Designing a Minibinder for a Labrys DUF930 Protein

The target is a DUF930 domain-containing protein from Labrys.

Target sequence: MKSTLLSIALIALALTPALARQNSKSSRTEAGLAKLAPADRFQQACDIELMERLRHESRPYKPDSVIAYALGDPHVSGDTLEGDGGAFRSGGIWYQYSFTCEATPDRMKVISLEYRVGEAVPRDQWDSHGLSIH

Starting binder sequence: MESNEEVLERIREVFKDHPDVLEKVEKALEGSDLAAAVENGNSDEIYRIARVIISGDLSDDEKFELFSRLSEVFPKQKHQIFFLWVQSYAQ

Predicted complex (target, then binder):
Amino acid sequence: MKSTLLSIALIALALTPALARQNSKSSRTEAGLAKLAPADRFQQACDIELMERLRHESRPYKPDSVIAYALGDPHVSGDTLEGDGGAFRSGGIWYQYSFTCEATPDRMKVISLEYRVGEAVPRDQWDSHGLSIH
Amino acid sequence: MESNEEVLERIREVFKDHPDVLEKVEKALEGSDLAAAVENGNSDEIYRIARVIISGDLSDDEKFELFSRLSEVFPKQKHQIFFLWVQSYAQ
Repeated sequence: MKSTLLSIALIALALTPALARQNSKSSRTEAGLAKLAPADRFQQACDIELMERLRHESRPYKPDSVIAYALGDPHVSGDTLEGDGGAFRSGGIWYQYSFTCEATPDRMKVISLEYRVGEAVPRDQWDSHGLSIH
Repeated sequence: MESNEEVLERIREVFKDHPDVLEKVEKALEGSDLAAAVENGNSDEIYRIARVIISGDLSDDEKFELFSRLSEVFPKQKHQIFFLWVQSYAQ
């Protein structure tokens, strides 16, 4: 009993600074997203989640730009945004990706993201798709 | 297709109520091919303008209004403009 309560209290105390910092960063991101119109918010929320997922792959990417409609527009159906014309930049190379992203009705949170990284976009096609070299 | 002067005039209209910010934006855009930036959707000009807005002595509502109006000048970069807006909060 006492040992279990002490363990719970220590776990709670150890998590409190991390939860406060995580909540503060989440609150800042939420404030920024909340200013966007819902369609733009949906896109930005899904892009943020994609970048996080790419950084945590077993061979992680270092994405610094995401354009979900570089090679073709995504489509909305209910609470799902999906497309097969995305591109992200990592290590100075643009990679094609496809995705299916589900968010809450207010578009503030991603419920799920499925994605597949495809081929590198050939360098001679970058300009025509607005893909920057910087 | 817009000329460099036509794009610059639209940028001046965005910042018309913030002449000190506009001065810095015009300096940041010296040498830029603004017509090409609009047509090709390049990001460099947007990044320079966004840094001036973020560093300005402006309220969050004023900053967002400028980002929003800027996205109308550079519609191909709307994604990057709003990405930079959200990133200003993540910092």

Every structure and binding outcome here is computed, and none is measured.

Trial 1 makes D44A, which is predicted to be harmless. The aspartate, in binder helix 4, hydrogen-bonds to and rests against target H134, while alanine only grazes target S132. That bond appears dispensable, but with no gain the starting binder remains the working design.

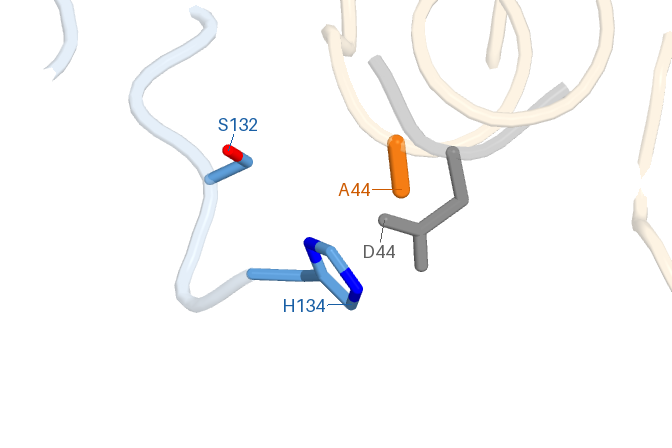
D44A beside target S132 and H134, with the old side chain gray, the new one orange and target residues blue. Here and below, any dashes link polar atoms that lie close in one sampled model; the text counts only contacts that most of the models share.

Trial 2 tries F64E, and predicted affinity falls sharply. The phenylalanine, in binder helix 5, lies against target K35 and L36. Glutamate forms a salt bridge with K35 but leaves L36, and the binder shifts, losing its D61 salt bridge to K35. An ion pair seems a poor substitute for this nonpolar contact.

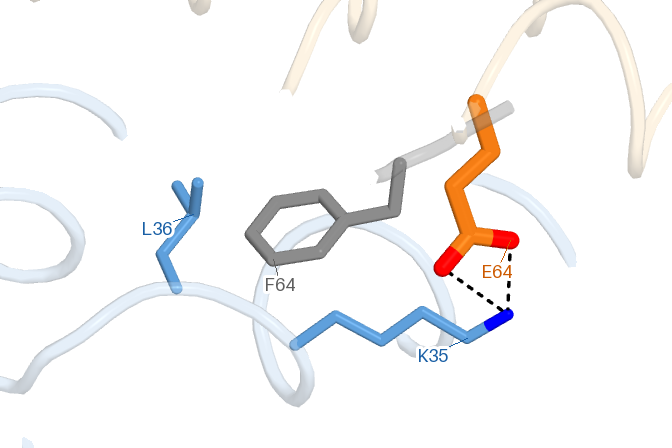
F64E with target K35 and L36.

With F64L in trial 3, predicted binding is much weaker. Leucine touches target A31 and K35 but misses L36. The binder shifts, and its W85 loses a hydrogen bond to the target G32 backbone. Hydrophobicity alone appears insufficient, so the ring's size and shape probably matter.

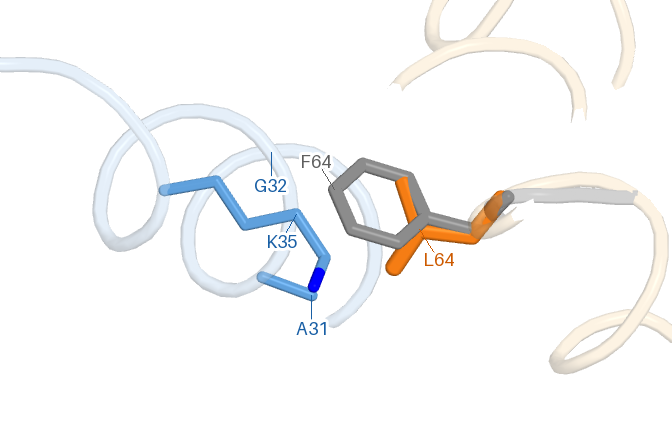
F64L with target A31, G32 and K35, the old binder overlaid on the new pose.

In trial 4, H79S+W85R scores far below the working design. Both sites lie in binder helix 6, where H79 meets target Q44, D47 and Y69, and W85 covers target G32, K35 and L36. The mutant cannot be placed reliably, so its contacts are unknown and neither mutation can be singled out.

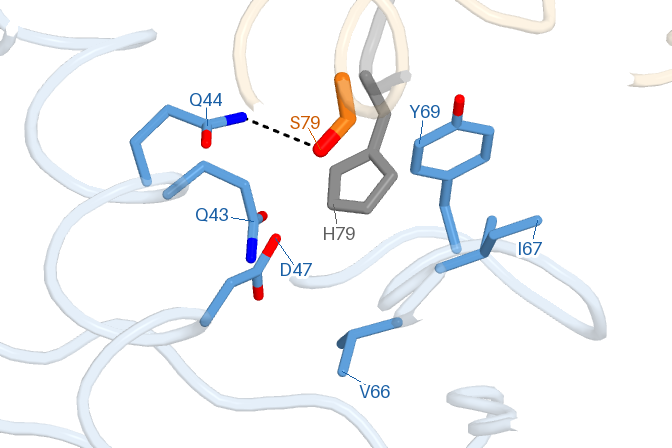
H79S with target Q43, Q44, D47, V66, I67 and Y69.

Trial 5, H79F+F82Q+W85Y, is predicted to be harmful. Binder F79 gives up the hydrogen bond to target D47 but touches D40 and Q43. Binder Q82 keeps the old contacts with target L36, D40 and Q44, adding a hydrogen bond to D40. Binder Y85 retains only target K35. Lost coverage of G32 and L36 is one plausible cause.

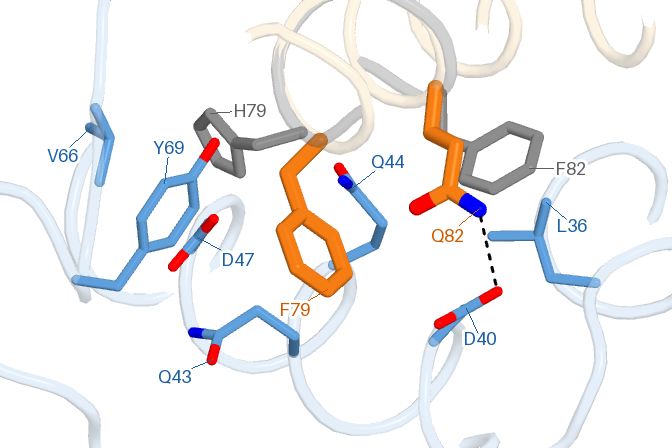
H79F and F82Q with target L36, D40, Q43, Q44, D47, V66 and Y69.

Predicted affinity holds steady in trial 6, with W85H. Histidine's ring, like tryptophan's, can donate a hydrogen bond, and it keeps the one to the target G32 backbone. It also touches target L36, which may explain why a smaller ring suffices. The working design keeps W85.

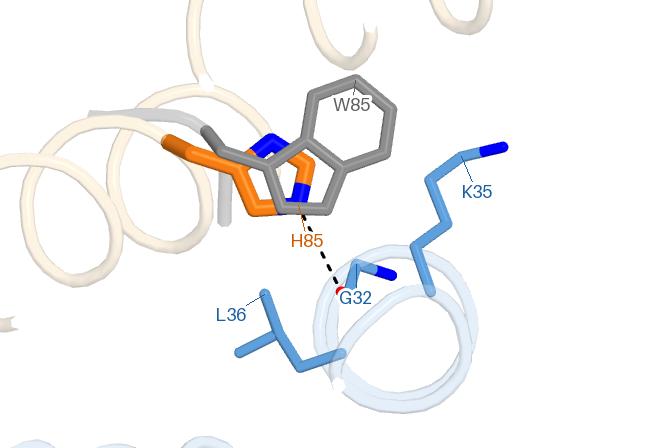
W85H with target G32, K35 and L36.

Trial 7 introduces N42S+F82Y, and predicted affinity rises. Binder loop position 42 goes from no stable contact to brushing target G130. Tyrosine preserves the ring's contacts with target L36, D40 and Q44, and its hydroxyl may suit this partly polar patch. Binder S43, D44 and Y47 gain hydrogen bonds to target G130, S132 and S65, respectively, but these also appeared in trial 6 without benefit. The cause is unresolved, and both mutations enter the working design.

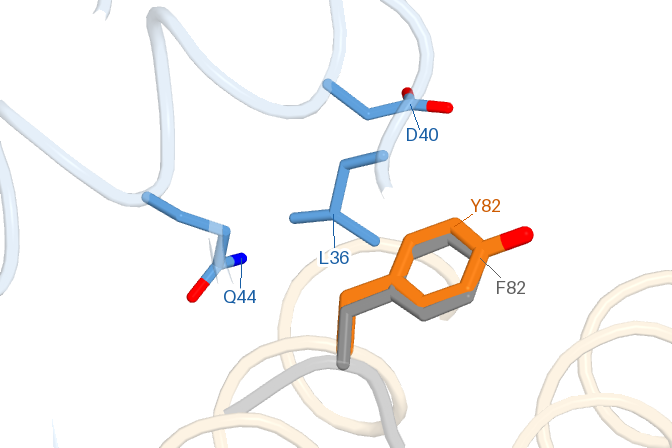
F82Y with target L36, D40 and Q44.

R51K+K63R+H79P, in trial 8, is predicted to be helpful. Binder positions 51 and 63 make no lasting target contact before or after. Proline at 79 drops histidine's contacts with target D40 and Q43, keeping Y69 and the backbone hydrogen bond to Q44. It may stiffen the start of helix 6, though the contacts do not explain the gain. All three mutations are carried forward.

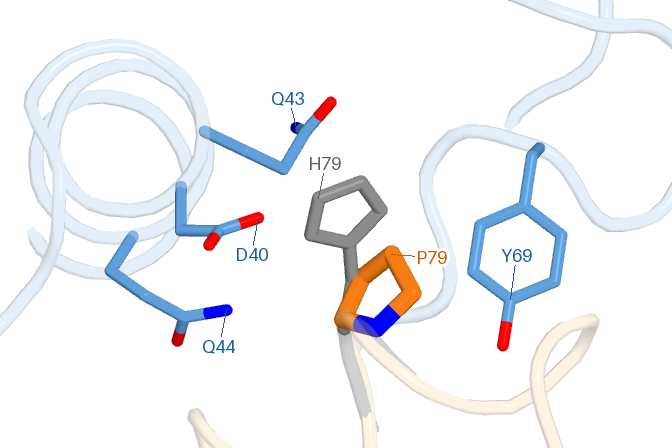
H79P with target D40, Q43, Q44 and Y69.

Trial 9 tests W85Q, and predicted affinity decreases steeply. Tryptophan lies over target G32 and K35 and bonds to the G32 backbone, whereas glutamine makes no stable contact. Since histidine was tolerated, a rigid ring probably settles against this helix more readily than a flexible amide.

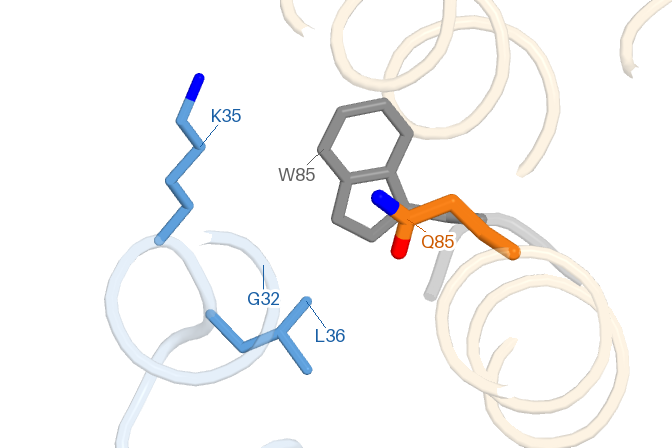
W85Q with target G32, K35 and L36.

For V86L in trial 10, predicted binding is stronger. Valine, in binder helix 6, touches target L33, and the longer leucine reaches G32 too, probably filling the space between the helices better. Binder D60 also gains a salt bridge to target R28, and binder Q77 a hydrogen bond to target Y69. Binder W85 loses its bond to G32, which therefore seems optional. L86 joins the working design.

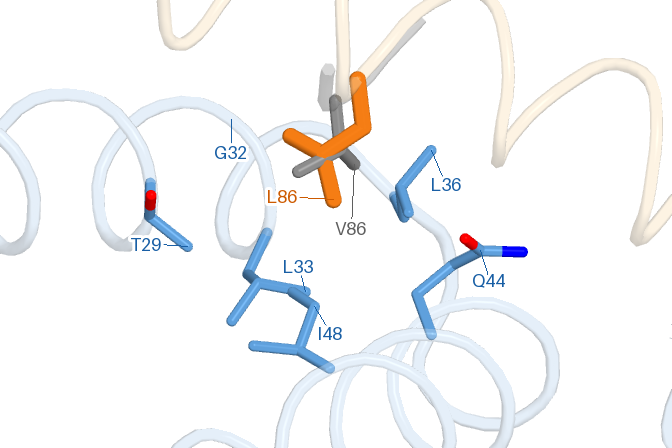
V86L with target T29, G32, L33, L36, Q44 and I48.

Trial 11, F64H, scores below the working design. Histidine keeps target K35 but loses L36, and the salt bridge from binder D61 to K35 disappears. A smaller, polar ring apparently cannot replace phenylalanine, so the substitution is rejected.

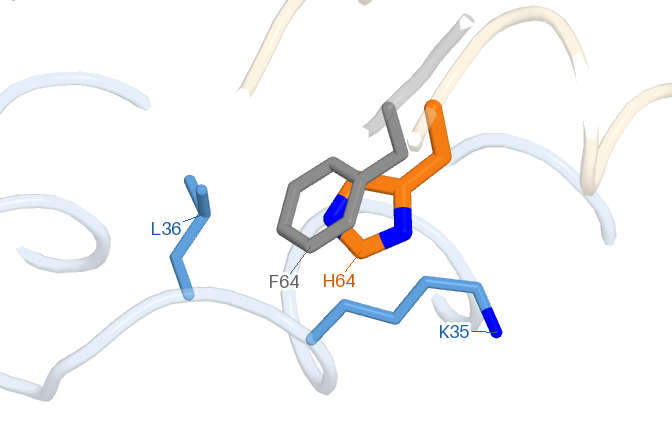
F64H with target K35 and L36.

S43I+Y82R leaves predicted affinity about level in trial 12. Serine, in binder helix 4, bonds to the target G130 backbone. Isoleucine holds G130 through its own backbone and adds contacts with target I67, W94 and S132. Arginine at 82 still touches target L36 and Q44 and forms a salt bridge with D40. Losses elsewhere, including binder F64's contact with L36, may offset these gains. Neither mutation is kept.

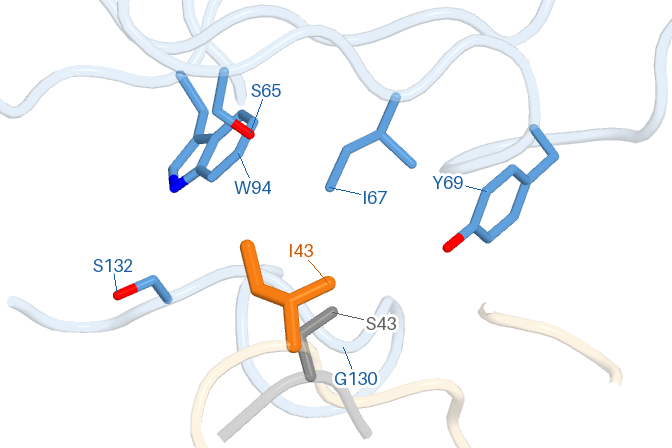
S43I with target S65, I67, Y69, W94, G130 and S132.

In trial 13, S43N+F64Q+Y89W lowers predicted affinity. Binder N43 loses serine's bond to target G130, and binder Q64 keeps target K35 but not L36. At 89, in binder helix 6, tryptophan keeps target R28, G32 and K35, loses A31 and adds a hydrogen bond to the R28 backbone. Earlier results make position 64 a suspect, without proving it responsible.

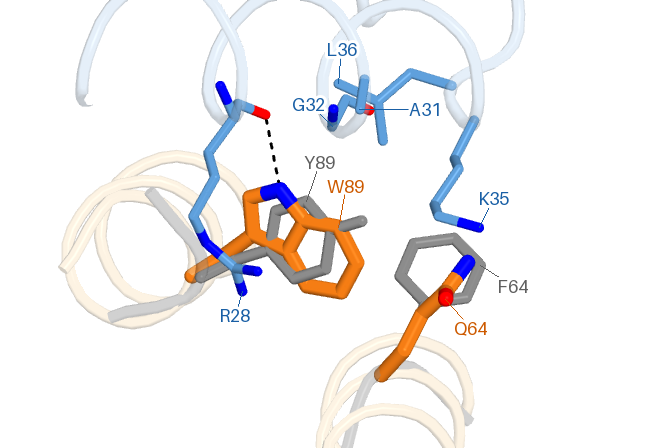
Y89W and F64Q with target R28, A31, G32, K35 and L36.

Trial 14 pairs S43V+P79A and is predicted to be harmless. Valine, like isoleucine, adds contacts with target I67 and S132 and bonds to G130 backbone to backbone. Alanine at 79 leaves target Y69 but keeps the backbone bond to Q44, suggesting that proline is not essential. The working design stands.

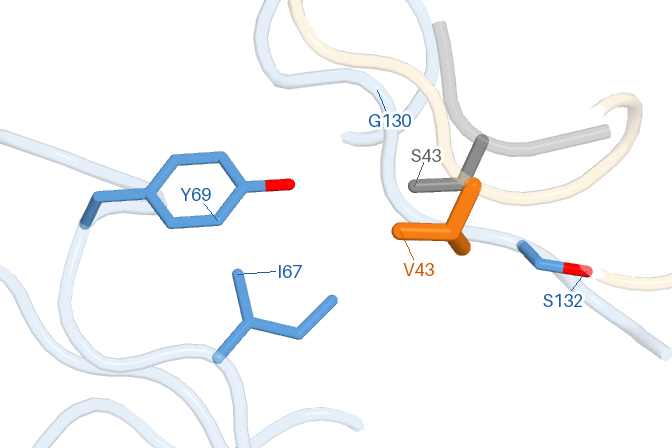
S43V with target I67, Y69, G130 and S132.

Predicted binding is far weaker with Q77M+L86A in trial 15. Methionine in the binder loop loses glutamine's hydrogen bond to target Y69, and alanine no longer reaches target G32 or L33. Binder K78 also loses its salt bridge to target D40. The Y69 bond vanished harmlessly in trials 12 and 14, so the shortened side chain at 86 is the likelier cause.

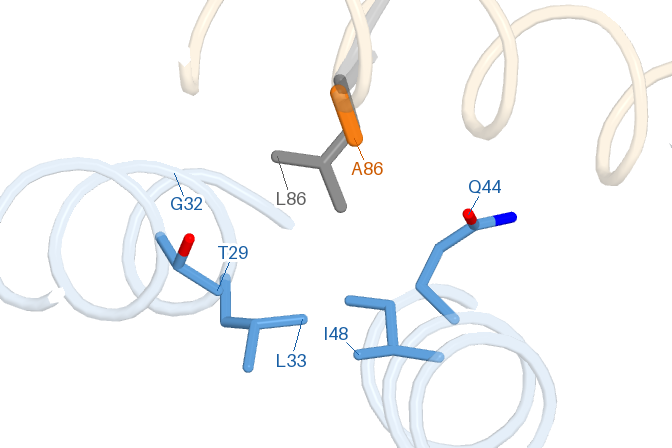
L86A with target T29, G32, L33, Q44 and I48.

Trial 16 combines F64M+K76N+F83L, and predicted affinity falls a long way. Binder M64 keeps target K35 but loses L36, and binder loop residue 76 loses its backbone bond to target Y69. Binder L83 retains target Q44 and M51 while trading S65 for V66. The result fits a preference for F64, though the other mutations may contribute.

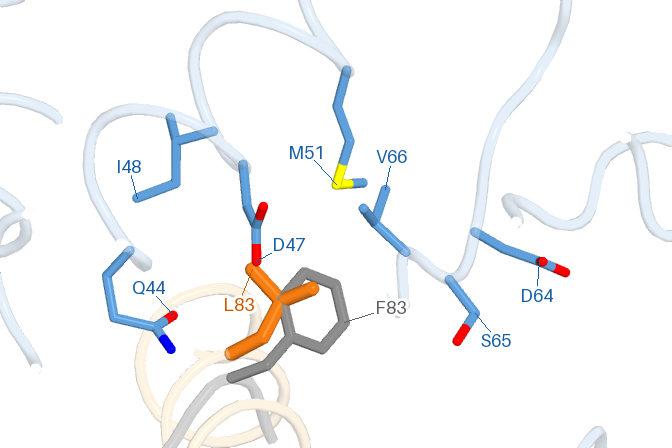
F83L with target Q44, D47, I48, M51, D64, S65 and V66.

In trial 17, Y47N+Q80M scores level with the working design. Binder Y47 bonds to target S65 and touches S132 and H134, while asparagine only bonds to S132. Binder Q80 bonds to S65 and touches target I67, while methionine instead makes a backbone bond to target Y69. These polar contacts appear exchangeable, and neither mutation is kept.

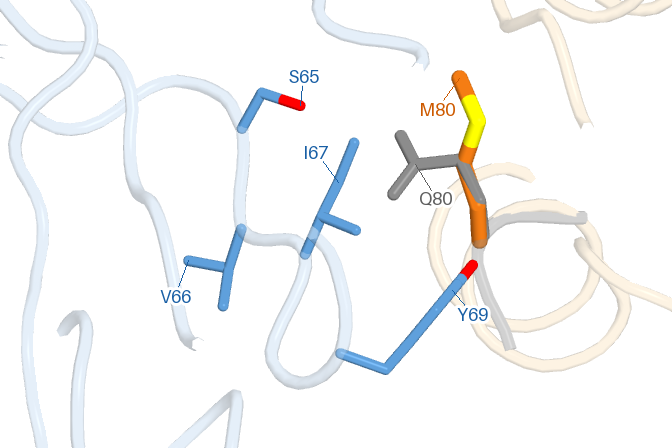
Q80M with target S65, V66, I67 and Y69.

The best design is that of trial 10, carrying N42S+R51K+K63R+H79P+F82Y+V86L. Its modelled interface is confident, and its predicted binding is far stronger than the starting binder's.

Final binder sequence: MESNEEVLERIREVFKDHPDVLEKVEKALEGSDLAAAVENGSSDEIYRIAKVIISGDLSDDERFELFSRLSEVFPKQKPQIYFLWLQSYAQ

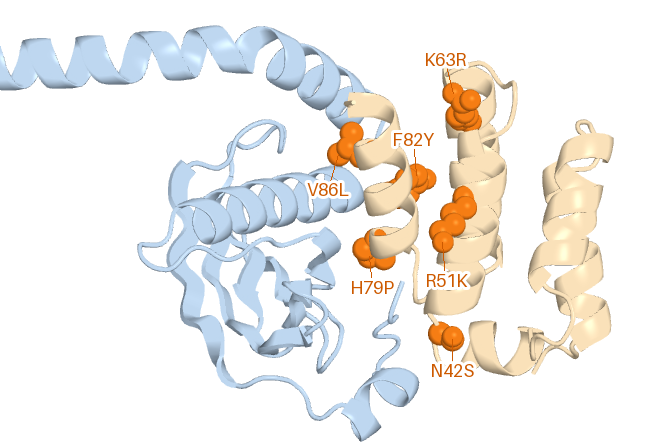
The final complex, with the target pale blue, the binder pale orange and side chains that differ from the start as orange spheres.

The predictions favor a binder that closely covers target G32, L33, K35 and L36. That means phenylalanine at binder position 64, tryptophan at 85 (histidine was tolerated in the starting design), and leucine at 86. Binder Y89 extends this coverage to target R28 and A31, and binder F83 reaches target M51, though neither was varied alone. Tyrosine at 82, against target L36, D40 and Q44, and proline at 79 each arrived in a favorable combination, but both appear replaceable.

Around this core, binder D60, D61 and K78 pair with the opposite charges of target R28, K35 and D40. Binder positions 43, 44, 47 and 80 seem more forgiving, and extra contacts there need not raise predicted affinity. The predictions argue against replacing F64, even with another hydrophobic residue or a salt-bridge partner, against a flexible polar side chain at 85, and probably against shortening L86.